Scientist: This site on FliW, a flagellar assembly protein from Clostridioides mangenotii, mixes greasy side chains with acidic ones and exposed backbone. How does a 69-residue minibinder cover the nonpolar surface while satisfying the polar groups?

The target is: MNVEFRKPLLGFDNLNKFEILDVEANPLFNEINSTEDKNISFLSISPFAVDEDYEIDLSDSDIKDLEIENPEDVILLNIITLGESLATSTVNMRAPIVLNINKELASQIVIQNDKYDIKTPFKLRGDK

The starting binder is: MKFDVKTLKEAYEAVEEEFGNPSASLEELEDGTYWLIVTNYDDPDDDRKNLFIFSEDEKLLYQRLATAQ

Backbone model:
Amino acid sequence: MNVEFRKPLLGFDNLNKFEILDVEANPLFNEINSTEDKNISFLSISPFAVDEDYEIDLSDSDIKDLEIENPEDVILLNIITLGESLATSTVNMRAPIVLNINKELASQIVIQNDKYDIKTPFKLRGDK
Amino acid sequence: MKFDVKTLKEAYEAVEEEFGNPSASLEELEDGTYWLIVTNYDDPDDDRKNLFIFSEDEKLLYQRLATAQ
């Protein structure tokens, strides 16, 4: 699906149009590709696959900017940074992408507390 | 960049042909899939990593060139 970012991805302020694709291998993952710069692509995971208690508080401004009408409209995508192996890979749990799937609008929102880390080790919940 | 490969063996061969100094990490997840991460050390400014995901019978399900964030 094609989406427009209302708050850009950090470090990519000039890019606001992306295509979000499913990863056929596992629906927990999505590919996030710039349609404006073909060299810019990200892999994301549902944060609930990393932390089942994951929660965010959206500001009234964020709800308005994303045109969110119902909680069911919201999907969270958290960017994965691949290392040389999965063991050295991390998930940015501090700055989720908040997607309104019905409006095709997204923002990267920075969580203001210290509960979550930018470099959380990549571990699926069943990975004990 | 995408490789024209269908199997794990073909992915290893394509990587060795395309990259001058590849390093590969293969890991099986609990869902039975295999994740292959390939790092190319030829260019110290190029930290791109290829990701390949294979089924339990080693057929390609997904590939992408990872970018630095």
């Amino acid at each position: 699906m094609n989406v427009e970012f209302r708050k850009p991805l950090l470090g990519f302020d000039n890019l606001n149009k992306f295509e979000i694709l499913d990863v056929e291998a596992n629906p927990l993952f999505n590919e996030i590709n710039s349609t404006e710069d073909k060299n810019i692509s990200f892999l994301s995971i549902s944060p609930f696959a990393v932390d089942e208690d994951y929660e965010i508080d959206l500001s009234d401004s964020d709800i308005k900017d994303l045109e969110i009408e119902n909680p069911e409209d919201v999907i969270l995508l958290n960017i994965i940074t691949l290392g040389e192996s999965l063991a050295t890979s991390t998930v940015n749990m501090r700055a989720p992408i908040v997607l309104n799937i019905n409006k095709e609008l997204a923002s990267q929102i920075v969580i203001q507390n210290d509960k979550y880390d930018i470099k959380t080790p990549f571990k699926l919940r069943g990975d004990k | 960049m995408k490789f024209d490969v269908k199997t794990l063996k073909e992915a290893y061969e394509a990587v060795e042909e395309e990259f001058g100094n590849p390093s590969a990490s293969l890991e099986e997840l609990e869902d039975g899939t295999y994740w292959l991460i390939v790092t190319n050390y030829d260019d110290p400014d190029d930290d791109r990593k290829n990701l390949f995901i294979f089924s339990e019978d080693e057929k390609l399900l997904y590939q992408r060139l990872a970018t630095a964030q």

Colleague: We can compare replacements in the binder, each trial against the best design so far. All structures and outcomes here are computed, not measured.

Scientist: Take I37L with L51Y. Binder I37 rests against target E84, S85 and L86, and binder L51 against target L82.

Colleague: The predicted effect is negative. No reliable pose emerges, so new contacts are unknown. These strand positions may be sensitive to side-chain shape.

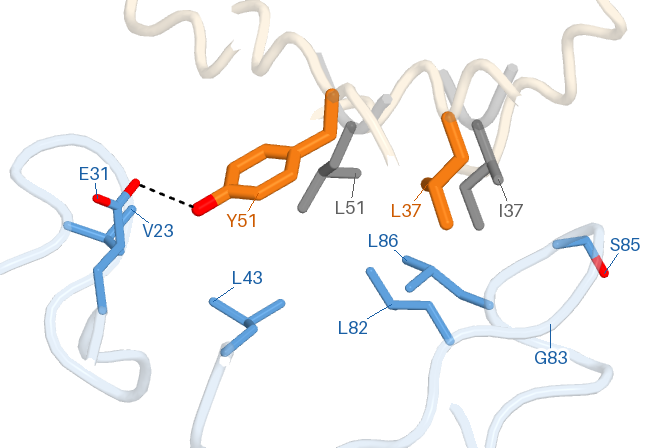
I37L and L51Y near target L82, S85 and L86, with old side chains gray, new ones orange and target residues blue. The close-ups each come from a single predicted structure, whose polar contacts are dashed; some don't hold up in repeat predictions, and the text doesn't count them.

Scientist: What about D31F with Y41F? In the binder's loops, D31 grazes target N26 and Y41 hydrogen-bonds to target E84.

Colleague: The calculation disfavors the pair and leaves its placement uncertain. Phenylalanine lacks tyrosine's bonding hydroxyl, which may contribute.

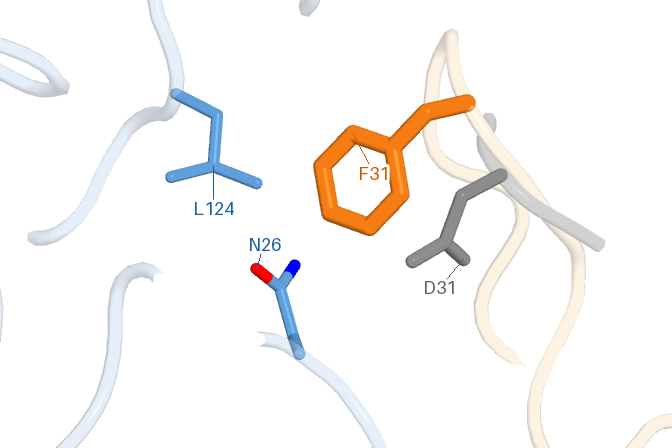
D31F, overlaid on the earlier pose, near target N26 and L124.

Scientist: And Y41Q alone, changing that partner of target E84?

Colleague: It is less likely to bind, by the model, with no dependable pose. Glutamine can donate hydrogen bonds, but perhaps lacks tyrosine's reach and rigidity.

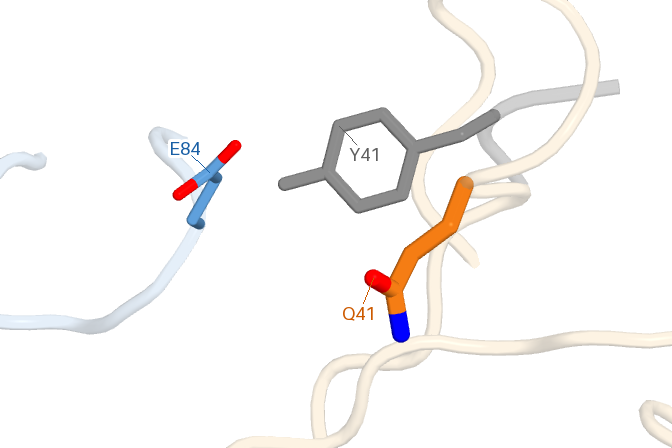
Y41Q, overlaid on the earlier pose, beside target E84.

Scientist: E27, in the binder's first strand, lies against target L86. What does E27L do?

Colleague: It is predicted to be harmful, and the interface is unresolved. Matching a leucine with another leucine apparently isn't enough.

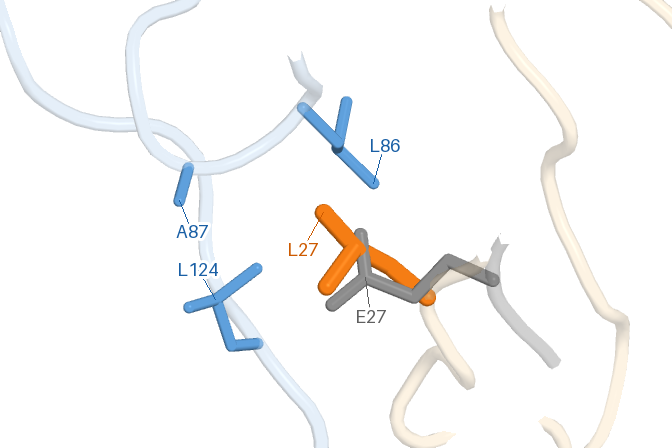
E27L near target L86, A87 and L124.

Scientist: How about S25N with L51W, where the old residues touch target S85 and L82, respectively?

Colleague: This trial is disfavored by the calculation. Both side chains grow, so crowding is plausible, but there is no trustworthy pose to check.

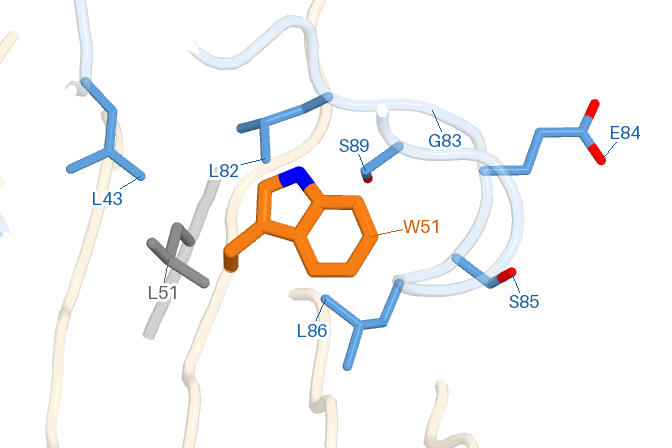
L51W near target L43, L82 and L86.

Scientist: Binder loop residue E30 sits near the like charge of target D127. Suppose E30L joins L51Y, at the contact with target L82?

Colleague: Binding is less likely, by the model, and the geometry is unclear. Any relief from repulsion seems to be outweighed.

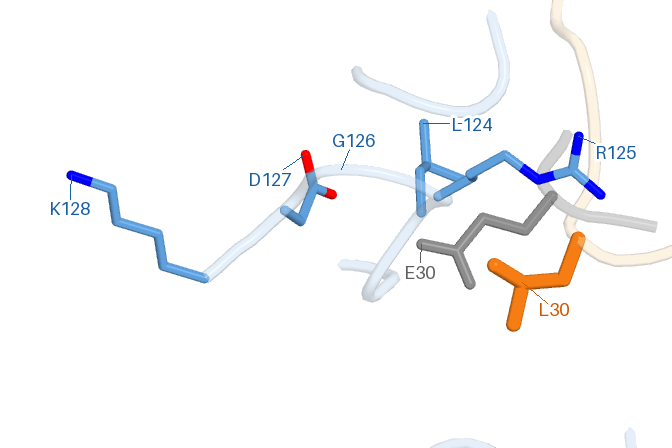
E30L near target L124, D127 and K128.

Scientist: Binder L51 and A66 both meet target L82, from neighboring strands. What of L51Y with A66F?

Colleague: The predicted effect is negative, with no settled arrangement. Every aromatic tried at binder position 51 fares poorly, suggesting limited room, although none comes alone.

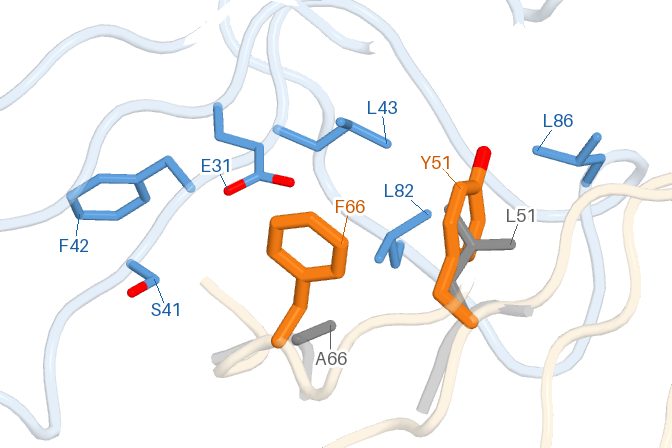
A66F and L51Y near target F42, L43 and L82.

Scientist: Back beside target L86, how does E27Q fare?

Colleague: The calculation disfavors it and cannot place it reliably. Glutamine keeps glutamate's size without its charge, hinting that the charge matters.

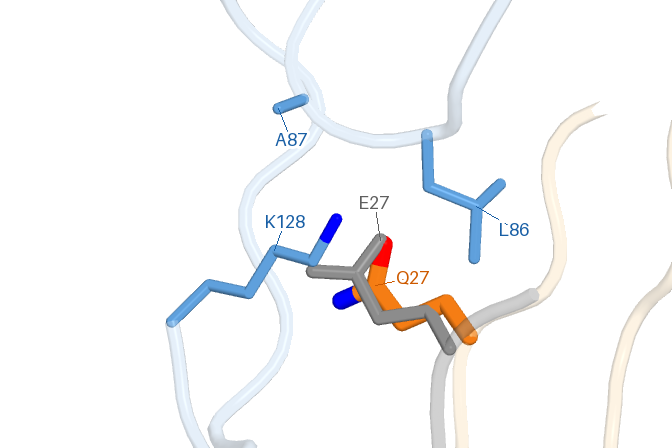
E27Q near target L86, A87 and K128.

Scientist: Consider I37V with Y41W. The isoleucine covers target E84 through L86, and the tyrosine bonds to target E84.

Colleague: Together they are predicted to be harmful. The new contacts are uncertain, but less packing surface or the missing hydroxyl could be responsible.

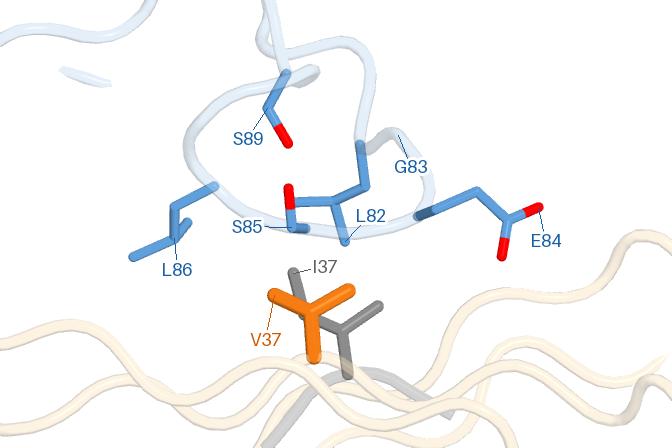
I37V near target E84, S85 and L86.

Scientist: And S25Y with E30F, replacing the serine against target S85 and the glutamate near target D127?

Colleague: That design is less likely to bind, by the model. No clear pose explains why, though the rings may be hard to accommodate.

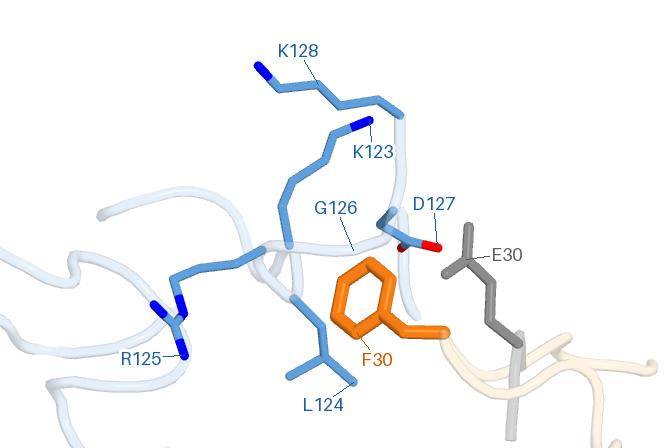
E30F, overlaid on the earlier pose, near target K123 through K128.

Scientist: Binder strand residues I53 and L61 both contact target A25. What happens with I53L and L61Y?

Colleague: The pair is disfavored by the calculation. Without a credible pose, the cause stays open. The starting binder remains the best design so far.

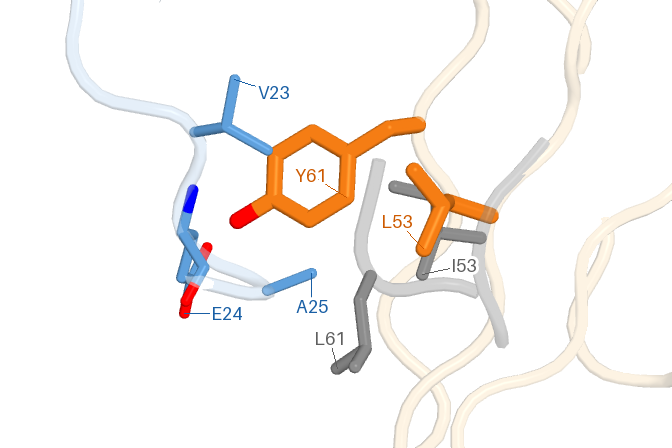
L61Y and I53L, overlaid on the earlier pose, near target V23, E24 and A25.

Scientist: Y62, in the binder's fourth strand, lies against target V23 and E31 and hydrogen-bonds to the latter. What about Y62S?

Colleague: It is far more likely to bind, by the model, and is carried forward. Serine only brushes target V23, but binder D31 gains a hydrogen bond to target N26, and binder T67 settles against target F12 and F42. Some contacts go, including binder R64's hydrogen bond to target S41. Possibly the bulky tyrosine prevents a better overall seating, at a cost greater than its own contacts repay.

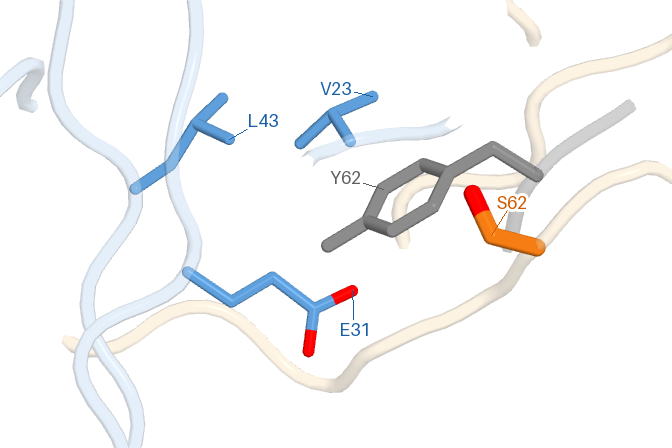
Y62S near target V23, E31 and L43.

Scientist: Next are G20S and E30P, both in loops. The glycine has no steady target contact, and the glutamate now skims target G126.

Colleague: The predicted effect is positive, and both are kept. Binder S20 still has no steady partner, while P30 meets target L124. Binder L29 gains contact with target L86, and binder R48 hydrogen-bonds to the backbone of target N39. Proline may stiffen the loop while supplying nonpolar surface, but the replacements' contributions can't be separated.

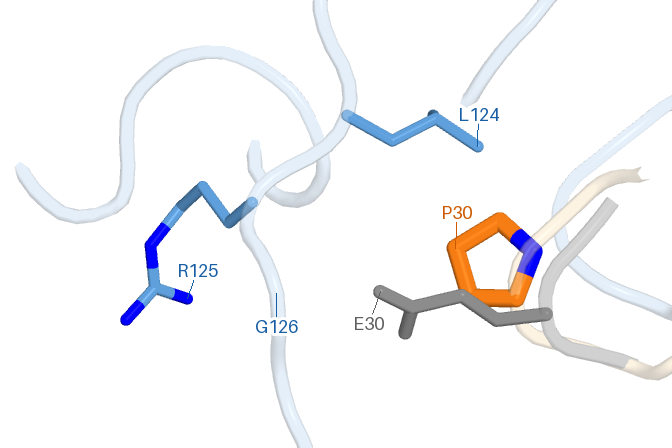
E30P near target L124, R125 and G126.

Scientist: A68, in the binder's tail, lightly touches target F12, F42 and T81. What does A68M do?

Colleague: It is predicted to be harmful. Methionine leans on target T81 and nearby packing grows, but hydrogen bonds disappear between binder R48 and target N39, and between binder Q69's backbone and target T81. The added bulk may pull those polar groups out of alignment.

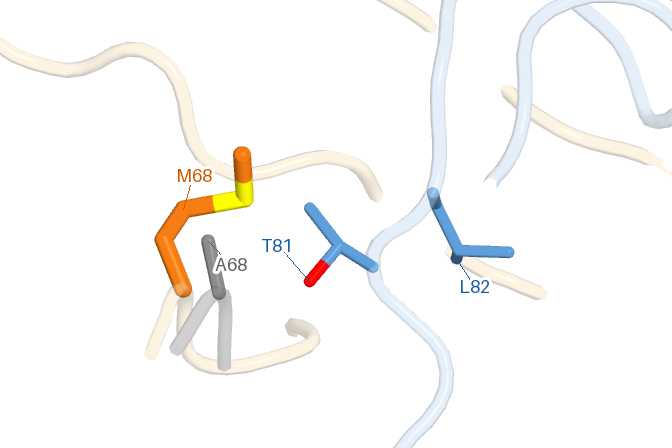
A68M near target T81 and L82.

Scientist: Then T33Y with Q69H? Binder T33, in the second strand, grazes target A25. Binder Q69 rests on target I79 and hydrogen-bonds to target L10, T81 and Q108.

Colleague: The calculation strongly disfavors them. Tyrosine sits against target A25. Histidine keeps the contacts with target L10, I79 and T81 and adds F12 and F42, but loses the Q108 bond, while binder T67 loses target F12. Glutamine's flexible amide may suit this partly polar spot better, though the tyrosine could also be responsible.

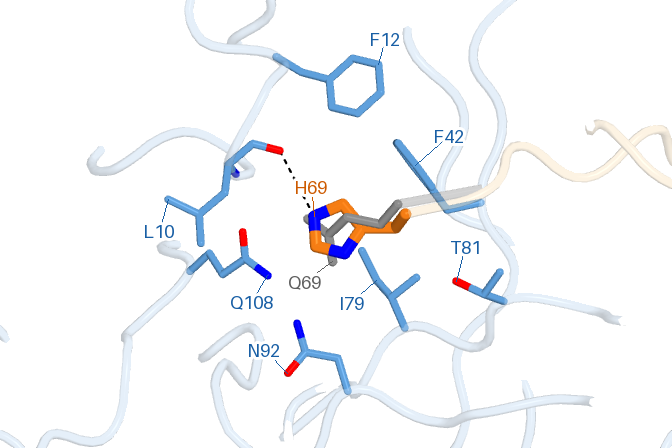
Q69H near target L10, F12, F42, I79, T81 and Q108.

Scientist: What about S25R with T67H? Binder S25 touches target S85, while binder T67 lies on target F12 and F42 and hydrogen-bonds to target S41's backbone.

Colleague: The predicted effect is strongly negative. Arginine still touches target S85, and histidine keeps the packing and backbone pairing while adding target I40. New hydrogen bonds form elsewhere, but threonine's side-chain bond goes, as does binder R48's bond to target N39. A small hydroxyl-bearing residue may fit this strand edge best, although neither replacement is isolated.

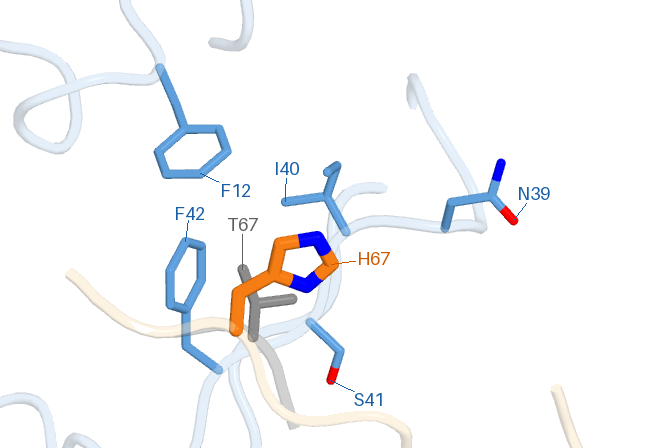
T67H near target F12, I40, S41 and F42.

Scientist: And S25G with E27H, where the old residues meet target S85 and L86, respectively?

Colleague: They are predicted to be very harmful. Glycine makes no steady contact, while histidine spans both target residues. Glycine may loosen the strand, and binder position 27 again loses its negative charge.

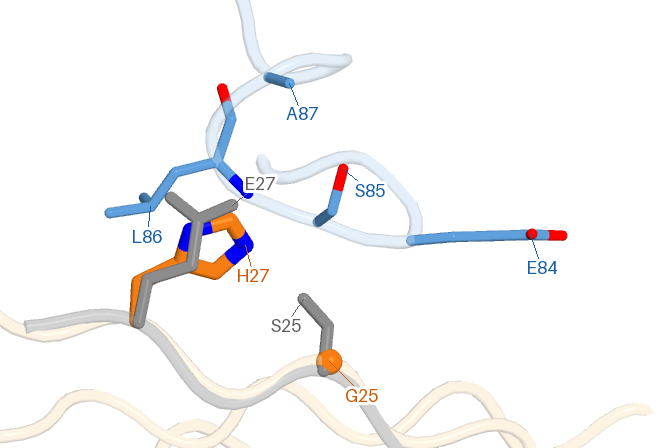
E27H and S25G near target E84 through A87.

Scientist: How about E27D with R64M? Binder E27 touches target L86, and binder R64, in the fourth strand, forms a salt bridge with target E31.

Colleague: The calculation favors this pair, and both are kept. Aspartate retains the charge and the contact with target L86. Methionine gives up the salt bridge but lies across target E31, S41, F42 and L43. Binder L61 gains contact with target A25, and binder Q69 bonds to target N92. Burying nonpolar surface may be worth more here than the ion pair, though the aspartate may also contribute.

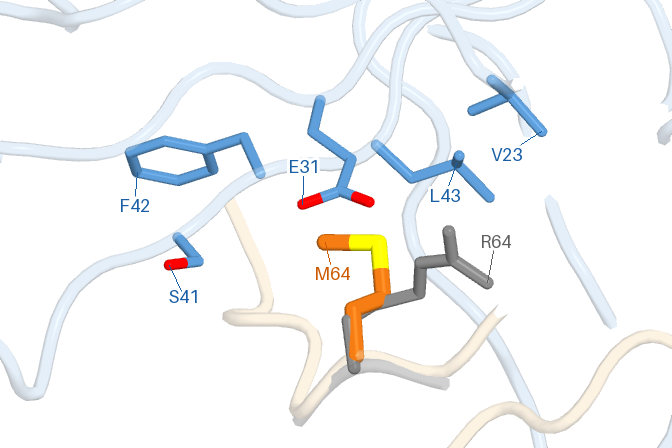
R64M near target E31, S41, F42 and L43.

Scientist: Which design is best overall?

Colleague: The one carrying G20S, E27D, E30P, Y62S and R64M. By the model, it is far more likely to bind than the start, and its interface is confidently predicted.

Its sequence is: MKFDVKTLKEAYEAVEEEFSNPSASLDELPDGTYWLIVTNYDDPDDDRKNLFIFSEDEKLLSQMLATAQ

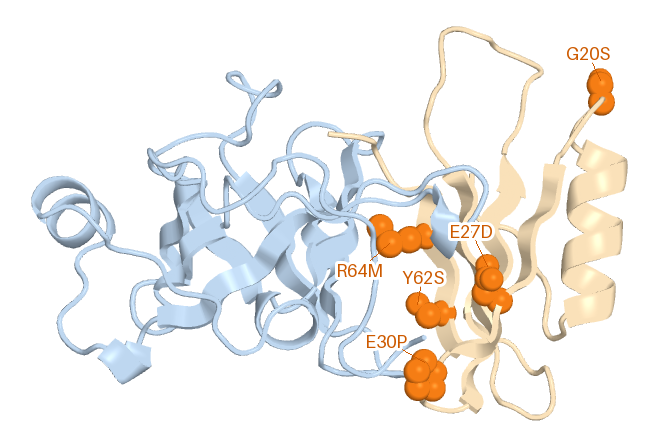
The final complex, with the target pale blue, the binder pale orange and side chains that differ from the start as orange spheres.

Scientist: So what does this target want from a binder?

Colleague: The predictions favor nonpolar side chains at binder L29, W35, I37, L51 and M64, covering target F29, F42, L43, L82 and L86. Around them, they favor well-placed hydrogen bonds: binder T67 to target S41, binder Q69 to target L10, T81, N92 and Q108, and binder D31, Y41 and R48 to target N26, E84 and N39, respectively.

Within the binder, the clearest preference is for a small serine over tyrosine at 62. An acid at 27 also appears favored, while proline at 30 and methionine at 64 have support only from paired replacements. The predictions discourage replacing Y41, enlarging A68 to methionine and, less certainly, changing S25 or putting aromatics at 51 or histidine at 67 or 69. Extra packing tends to be disfavored when it comes at the cost of the tail's hydrogen bonds.